# Designing a minibinder against ribosomal protein uS10

An exposed phenylalanine sits in a loop of the small ribosomal subunit protein uS10 from Mycoplasma, beside strands bearing both hydrophobic and charged side chains. This surface was the site for a helical minibinder of 81 residues.

Target sequence: MAKVTIKVKAFEASLVDAAALKIVETAKAAGAKVSGPVPLPTKREVFTVLKSVHVNKKSREQFEIRTNKRLIKLAEVSAELMDKLQRLNLPSGVKVEVINK

Starting binder: PSEEEIEAAIEEYLIKNEAPILIRILKVMPPEAKRILLNAMERRKKEKGEEEDLDIDDITEAFKEAKKEYAEKLKEREKNQ

Predicted complex (target, then binder):
């Protein structure tokens, strides 16, 4: 039985929460011990875009790309659970990273 | 390819990643910056192959790369007049 840390990322909080819930439910059904999901700090990338200006030369917009992150720790993970997790259908726009610690 | 075609190609990648705020950013980008962004995305797609879509990390890095490259081109243009 192994311990596994799973990080889930998405641009929308609702997507990451839905994926985290699905992972937790699958792991609990397979008998693993589940801790989380725990929110990690949201990663923010800031972009400043110059717009074309005619009258005022101060037309700038600042945009933010947010990457929402959740952490799930699993204990007592069987090979069967690992296979199920790899085949799990998650919402589009969600990236799952598996950290073996 | 036209600006509209470049925008449509980029939007397809963004919609697959559920990134409506990035579509808003795309619409205010200068045309040259859009071209740079599409090139960065297409390069990453080619490296991954036809079976894999760009993920959120690929999208983020493409935007960062395009921002940097466009800024460098603007600096060169200002120096050279």
């Amino acid at each position: 039985m192994a311990k596994v840390t799973i990080k889930v990322k998405a641009f929308e909080a609702s997507l990451v929460d839905a994926a985290a819930l699905k992972i937790v439910e699958t792991a609990k059904a397979a008998g693993a011990k589940v801790s989380g999901p725990v929110p990690l700090p949201t990663k923010r990338e800031v972009f400043t875009v110059l717009k074309s200006v005619h009258v005022n030369k101060k037309s700038r917009e600042q945009f933010e790309i947010r990457t929402n992150k959740r952490l799930i720790k699993l204990a007592e993970v069987s090979a069967e659970l690992m296979d199920k997790l790899q085949r799990l259908n998650l919402p589009s726009g969600v990236k799952v990273e598996v950290i073996n610690k | 390819p036209s600006e509209e075609e470049i925008e449509a190609a980029i939007e397809e990648y963004l919609i697959k990643n559920e990134a409506p705020i990035l579509i808003r950013i795309l619409k205010v980008m200068p045309p040259e910056a859009k071209r740079i962004l599409l090139n960065a995305m297409e390069r990453r797609k080619k490296e991954k192959g036809e079976e894999e879509d760009l993920d959120i990390d690929d999208i983020t890095e493409a935007f960062k790369e395009a921002k940097k490259e466009y800024a460098e081109k603007l600096k060169e243009r200002e120096k050279n007049q």

All structures and effects on binding described here came from computation, not laboratory measurement.

At the start, that phenylalanine, target Phe11, was surrounded by binder Asn17, Ala19, Leu22, Ile56 and Ile59. The binder's second helix lay against target Phe63 and Ile65, while its fourth ran from target Lys9 and Lys95 toward Phe47. Each variant was compared with the parent sequence, meaning the best design up to that point.

## 1. D57Y

For the D57Y variant, the predicted affinity held steady. Binder Asp57, in the fourth helix, had formed salt bridges with target Lys9 and Lys95 while sitting near the like-charged Glu97. Tyrosine lay against both lysines and hydrogen-bonded to Lys9. These contacts, with relief from the repulsion, may have offset the lost salt bridges. The edit was not kept.

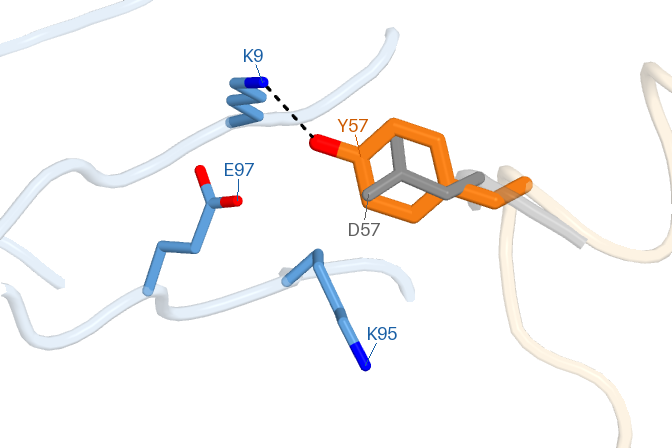
D57Y with target Lys9, Lys95 and Glu97, showing the old side chain in gray, the new one in orange and the target's residues in blue. In every panel, a dashed line is a polar contact in that particular model; a bond that most other predictions lack is treated as absent in the text.

## 2. L22M + D55G + I56T + I59V

With L22M + D55G + I56T + I59V, the modelled complex seemed more loosely bound, and the binder could not be placed reliably. Binder Leu22, Ile56 and Ile59 had all touched target Phe11, and Asp55 had paired with target Lys95. Less hydrophobic cover or the missing charge could have been responsible, but no edit was isolated.

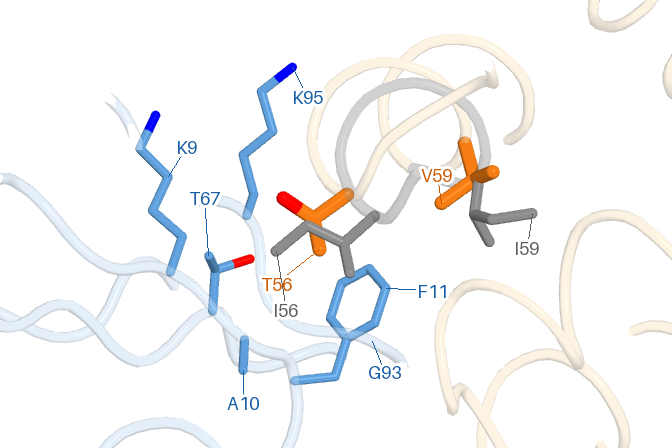
I56T and I59V with target Lys9, Ala10, Phe11 and Lys95.

## 3. D55H

Swapping in D55H left a weaker predicted binder. Asp55, in the binder loop before the fourth helix, had made a salt bridge with target Lys95. The variant's position was uncertain, but a mostly neutral histidine would be a poor replacement for that negative charge.

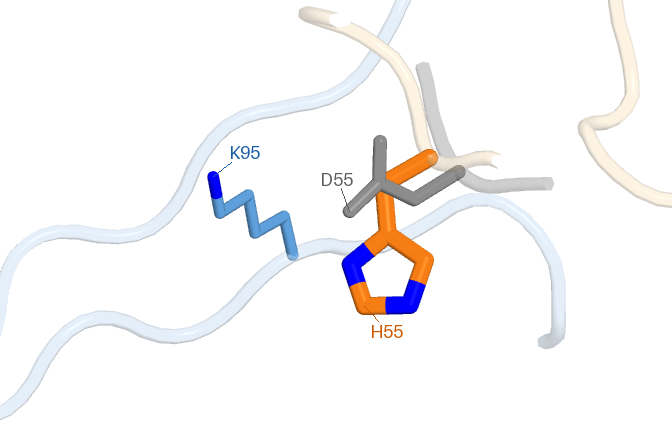
D55H beside target Lys95.

## 4. E18I + A19L + R24E + K64E

In the E18I + A19L + R24E + K64E variant, the binder's computed hold was much weaker, and no dependable arrangement emerged. Binder Glu18 had hydrogen-bonded to target Ser92, while Ala19 had touched target Phe11 and Arg24 target Phe63. Isoleucine cannot make that side-chain bond, and a glutamate at binder position 64 might repel target Glu45. Neither explanation was tested separately.

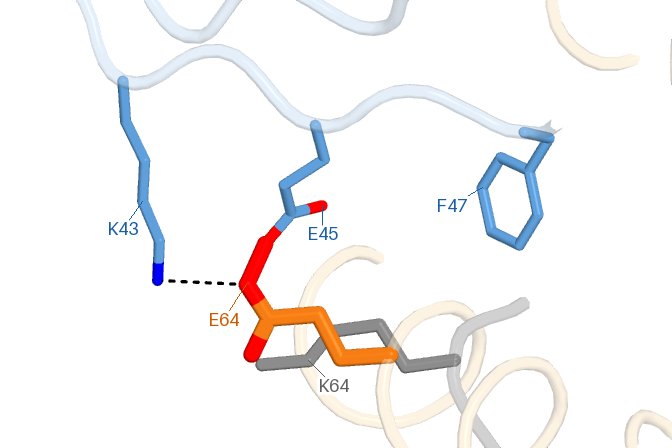
K64E with target Lys43, Glu45 and Phe47.

## 5. K64P

When it came to K64P, predicted binding got much worse. Binder Lys64 had rested against target Glu45, near the like-charged Lys43, and the variant had no trustworthy placement. Proline lacks the backbone NH that a helix needs, so it probably disrupted the fourth helix, which carried much of the interface.

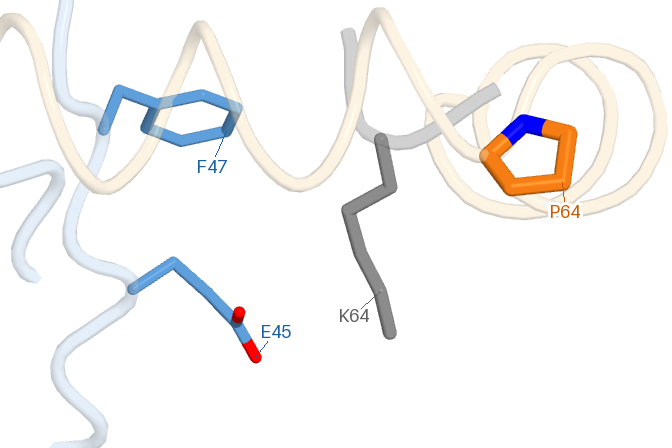
K64P with target Glu45 and Phe47, the variant laid onto the parent's pose.

## 6. I56Y

The predicted affinity of the I56Y variant, set against the parent sequence, came out behind. Binder Ile56 had fitted against target Lys9, Ala10 and Phe11 near the start of the fourth helix. Tyrosine's long, rigid side chain may have been too bulky there, though the model was too uncertain to show its contacts.

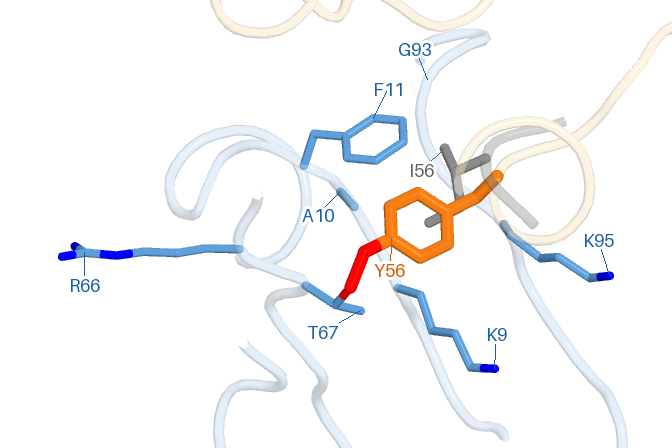
I56Y with target Lys9, Ala10, Phe11, Gly93 and Lys95.

## 7. D57N

For the D57N variant, the computed affinity declined, and the binding geometry was unresolved. Asparagine has nearly the shape of binder Asp57 but cannot form its salt bridges to target Lys9 and Lys95. Since neutral tyrosine had been tolerated, charge alone was not the explanation. Asparagine presumably lacked the broad surface with which tyrosine compensated.

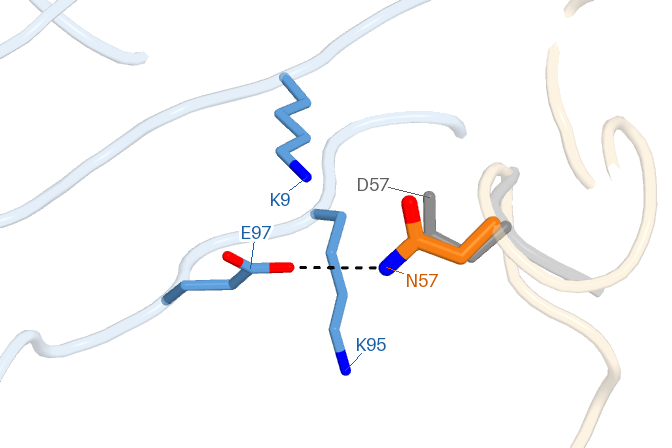
D57N with target Lys9, Lys95 and Glu97.

## 8. E18N

With E18N, the modelled complex seemed more tightly bound. Glu18, in the loop between the binder's first two helices, had touched target Leu15 and hydrogen-bonded to Ser92. Asparagine preserved both interactions and added a hydrogen bond to the Ser92 backbone. Its shorter side chain, which can both donate and accept hydrogen bonds, appeared to suit this target loop. E18N entered the parent sequence.

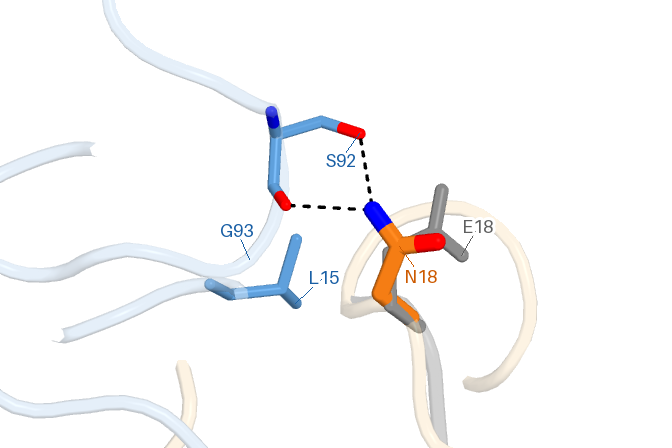
E18N with target Leu15, Ser92 and Gly93.

## 9. N18M

Swapping in N18M made the binder a weaker predicted partner for the target. Methionine lay against target Leu15, Ser92 and Gly93, but lost the hydrogen bonds that Asn18 had made to Ser92. Nonpolar contact apparently could not replace well-aimed polar bonds, and Asn18 stayed.

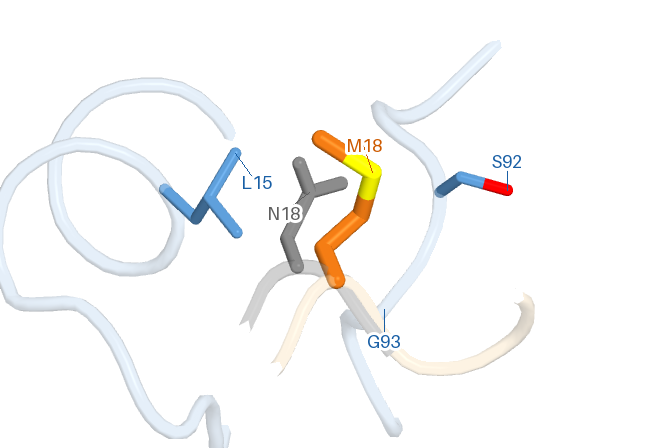
N18M with target Leu15, Ser92 and Gly93.

## 10. K64V

In the K64V variant, the binder's predicted hold was essentially unchanged. Binder Lys64 had leaned on target Glu45, whereas valine only grazed Glu45 and Phe47. The lysine therefore seemed to contribute little, supporting the inference that proline had harmed the helix itself. The parent sequence kept Lys64.

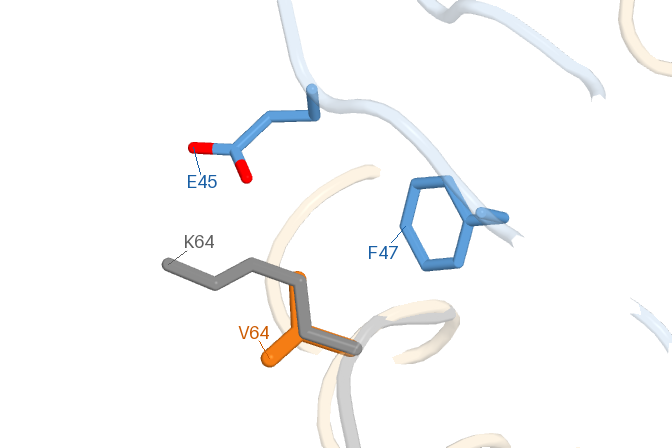
K64V with target Glu45 and Phe47.

## 11. L22Y + D55N + F63L + K67M

As for L22Y + D55N + F63L + K67M, computed binding got worse. Binder Tyr22 still met target Phe11 and Ile65, but Asn55 touched target Lys95 without a salt bridge. Binder Leu63 retained target Phe47 and lost Ile65, while Met67 shifted from target Phe47 to Val49. Binder Asn17 and Ile59 also left Phe11. New contacts elsewhere apparently did not compensate, though no single edit could be blamed.

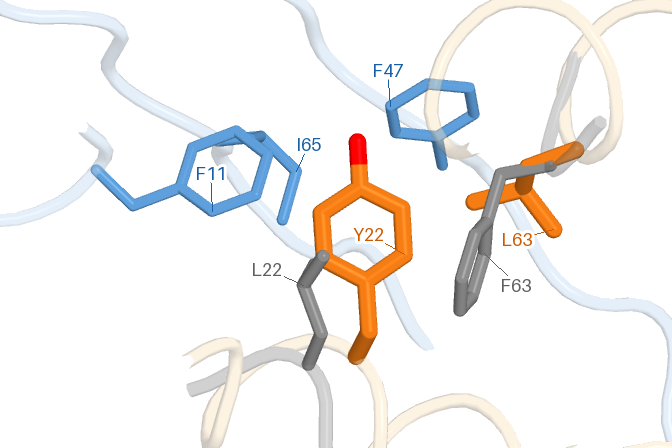
L22Y and F63L with target Phe11, Phe47 and Ile65.

## 12. A19I + V28R + I56R + I59Y

The predicted affinity of A19I + V28R + I56R + I59Y came out far behind the parent sequence, with no credible docking arrangement. Binder Ala19, Ile56 and Ile59, all bordering target Phe11, were enlarged, and Val28, against target Phe63, became charged. Crowding and charge on hydrophobic surfaces were both plausible causes.

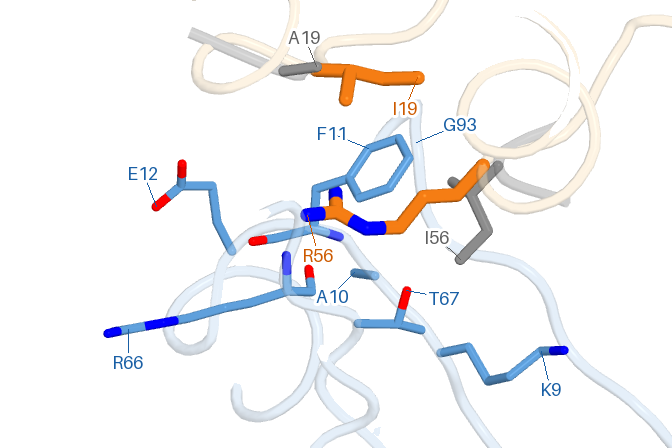
I56R and A19I with target Lys9, Ala10, Phe11 and Glu12, the variant laid onto the parent's pose.

## 13. I25M

For the I25M variant, the modelled affinity improved. Ile25, in the binder's second helix, had touched only target Phe63, whereas methionine also reached Phe47 and Val49. Binder Ile21 gained contact with target Phe63 and Ile65, although binder Asn17 slipped from Phe11 and binder Phe63 from Ile65. A longer, flexible side chain probably covered this hydrophobic strand surface more fully. I25M was carried forward.

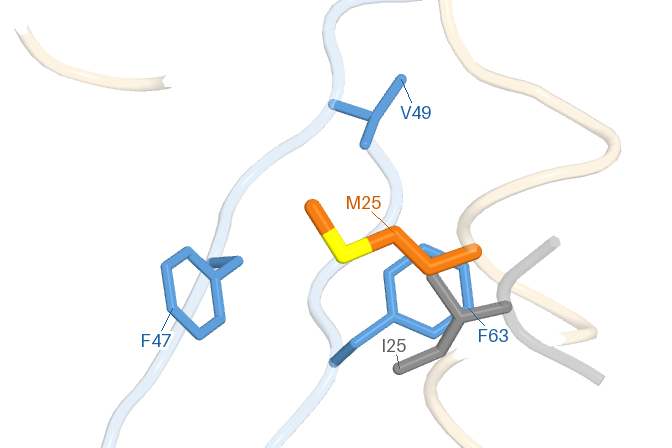
I25M with target Phe47, Val49 and Phe63.

## 14. Y13I + L22M + K67Q + K68R

With Y13I + L22M + K67Q + K68R, the predicted complex seemed more tightly bound. Binder Met22 kept leucine's contacts with target Phe11 and Ile65. Gln67 stayed against target Phe47 and added a hydrogen bond to the Thr48 backbone, an interaction well suited to an amide. Binder positions 13 and 68 had no lasting target contact before or after.

Elsewhere, binder Met25 reached target Ile65, and binder Pro30 met target Leu50 and Lys51. The benefit could not be assigned to one edit, and all four joined the parent sequence.

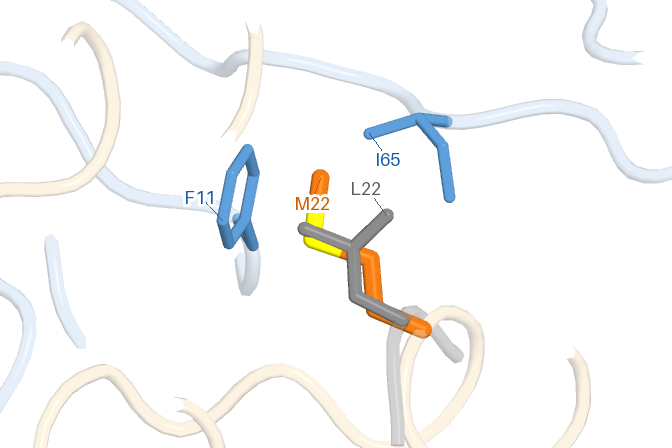
L22M with target Phe11 and Ile65.

## 15. N17R + I21V + D57Y + T60N

Swapping in N17R + I21V + D57Y + T60N left a much weaker predicted binder. Binder Arg17 touched target Gly93, Val21 retained target Phe63 and Ile65, and Asn60 hydrogen-bonded to target Glu45. This time, however, Tyr57 made no persistent contact to replace the salt bridges with target Lys9 and Lys95. Binder Lys16 lost its backbone bond to Gly93, bonding to Ser92 instead, and Ile59 left Phe11. An edit tolerated alone thus behaved differently in a new setting, though its share of the decline was unknown.

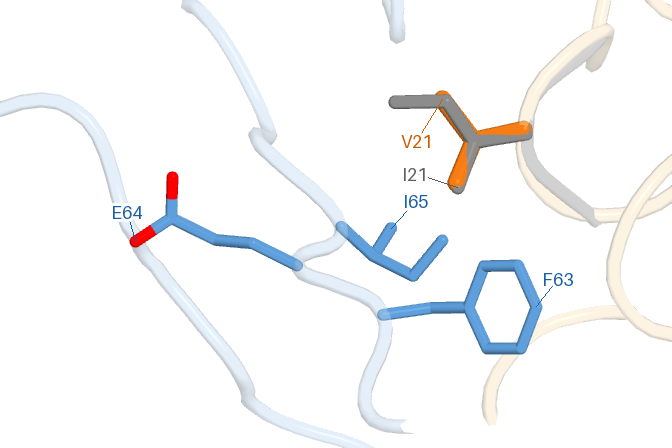
I21V with target Phe63, Glu64 and Ile65.

## 16. F63V

In the F63V variant, the binder's computed hold was about the same. Valine touched target Phe47, as binder Phe63 had. Binder Met29 gained target Val49, while Met25, Pro30 and Ile59 each lost some contact. An aromatic ring seemed unnecessary at this fourth-helix position, but the edit was not adopted.

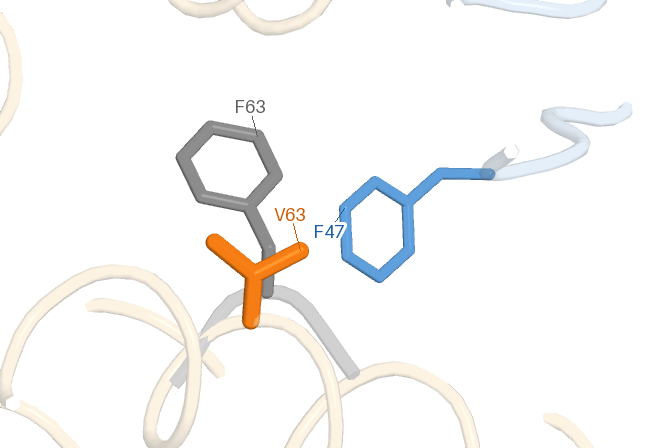
F63V beside target Phe47.

## 17. K16R

When it came to K16R, predicted binding stayed where it was. Lys16, in the binder's first helix, had formed a backbone-to-backbone hydrogen bond with target Gly93, and arginine did likewise. That bond did not involve the side chain, which probably explained the tolerance. Lys16 remained.

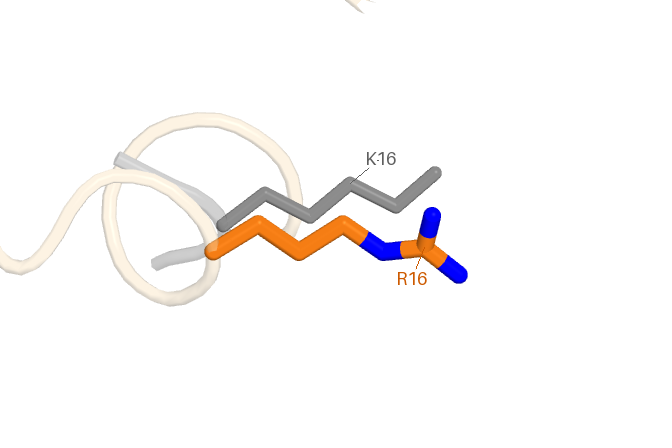
K16R, with no target residue close enough to be drawn.

## 18. N18L + D55N + I56F + L74V

The modelled affinity of N18L + D55N + I56F + L74V came out far behind the parent sequence. Binder Leu18 lost the hydrogen bond to target Ser92, and Asn55 the salt bridge to target Lys95. Binder Phe56 stayed against target Phe11 but traded Gly93 for Thr67, Val74 moved from target Val53 to Leu50, and Ile59 lost Phe11. The result echoed the single edits at positions 18, 55 and 56, without separating their effects.

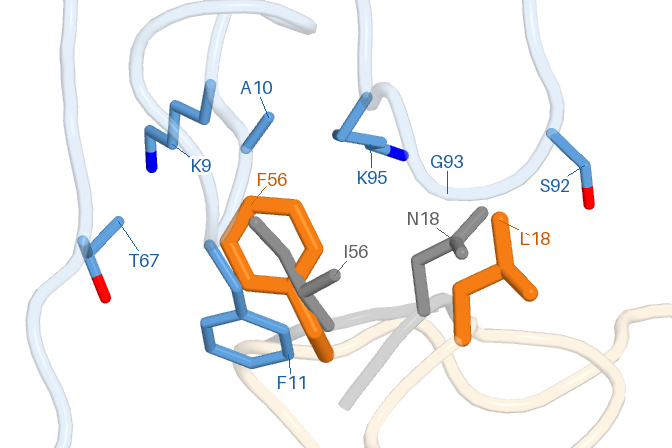
I56F and N18L with target Lys9, Ala10, Phe11, Ser92, Gly93 and Lys95.

## What this target wants from a binder

The best design was variant 14, carrying Y13I + E18N + L22M + I25M + K67Q + K68R. It had a confidently modelled interface and was predicted to bind far better than the starting design.

Final binder: PSEEEIEAAIEEILIKNNAPIMIRMLKVMPPEAKRILLNAMERRKKEKGEEEDLDIDDITEAFKEAQREYAEKLKEREKNQ

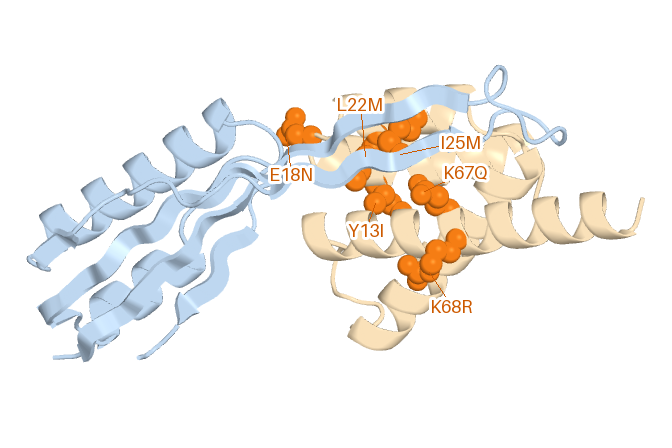
The whole final complex, with the target in pale blue, the binder in pale orange and the side chains that differ from the start as orange spheres.

The predictions favored a hydrophobic center. Binder Ala19, Met22, Ile56 and Ile59 enclosed target Phe11, while Ile21, Met25 and Val28 covered the strand surface formed by target Phe47, Val49, Phe63 and Ile65. The clearest gain there came from a long, flexible hydrophobic side chain at binder position 25.

Around that center, they favored specific polar partners: a short amide at binder position 18 for target Ser92, and aspartates at 55 and 57 for target Lys95 and Lys9, although tyrosine could substitute at 57 in the starting design. Binder Gln67 bonded to the target's Thr48 backbone, but its benefit was never isolated. Binder positions 16, 63 and 64 each tolerated a substitution.

The predictions argued against proline within the fourth helix, a hydrophobic residue at binder position 18, loss of the charge at 55, a bulky replacement at 56 and asparagine at 57.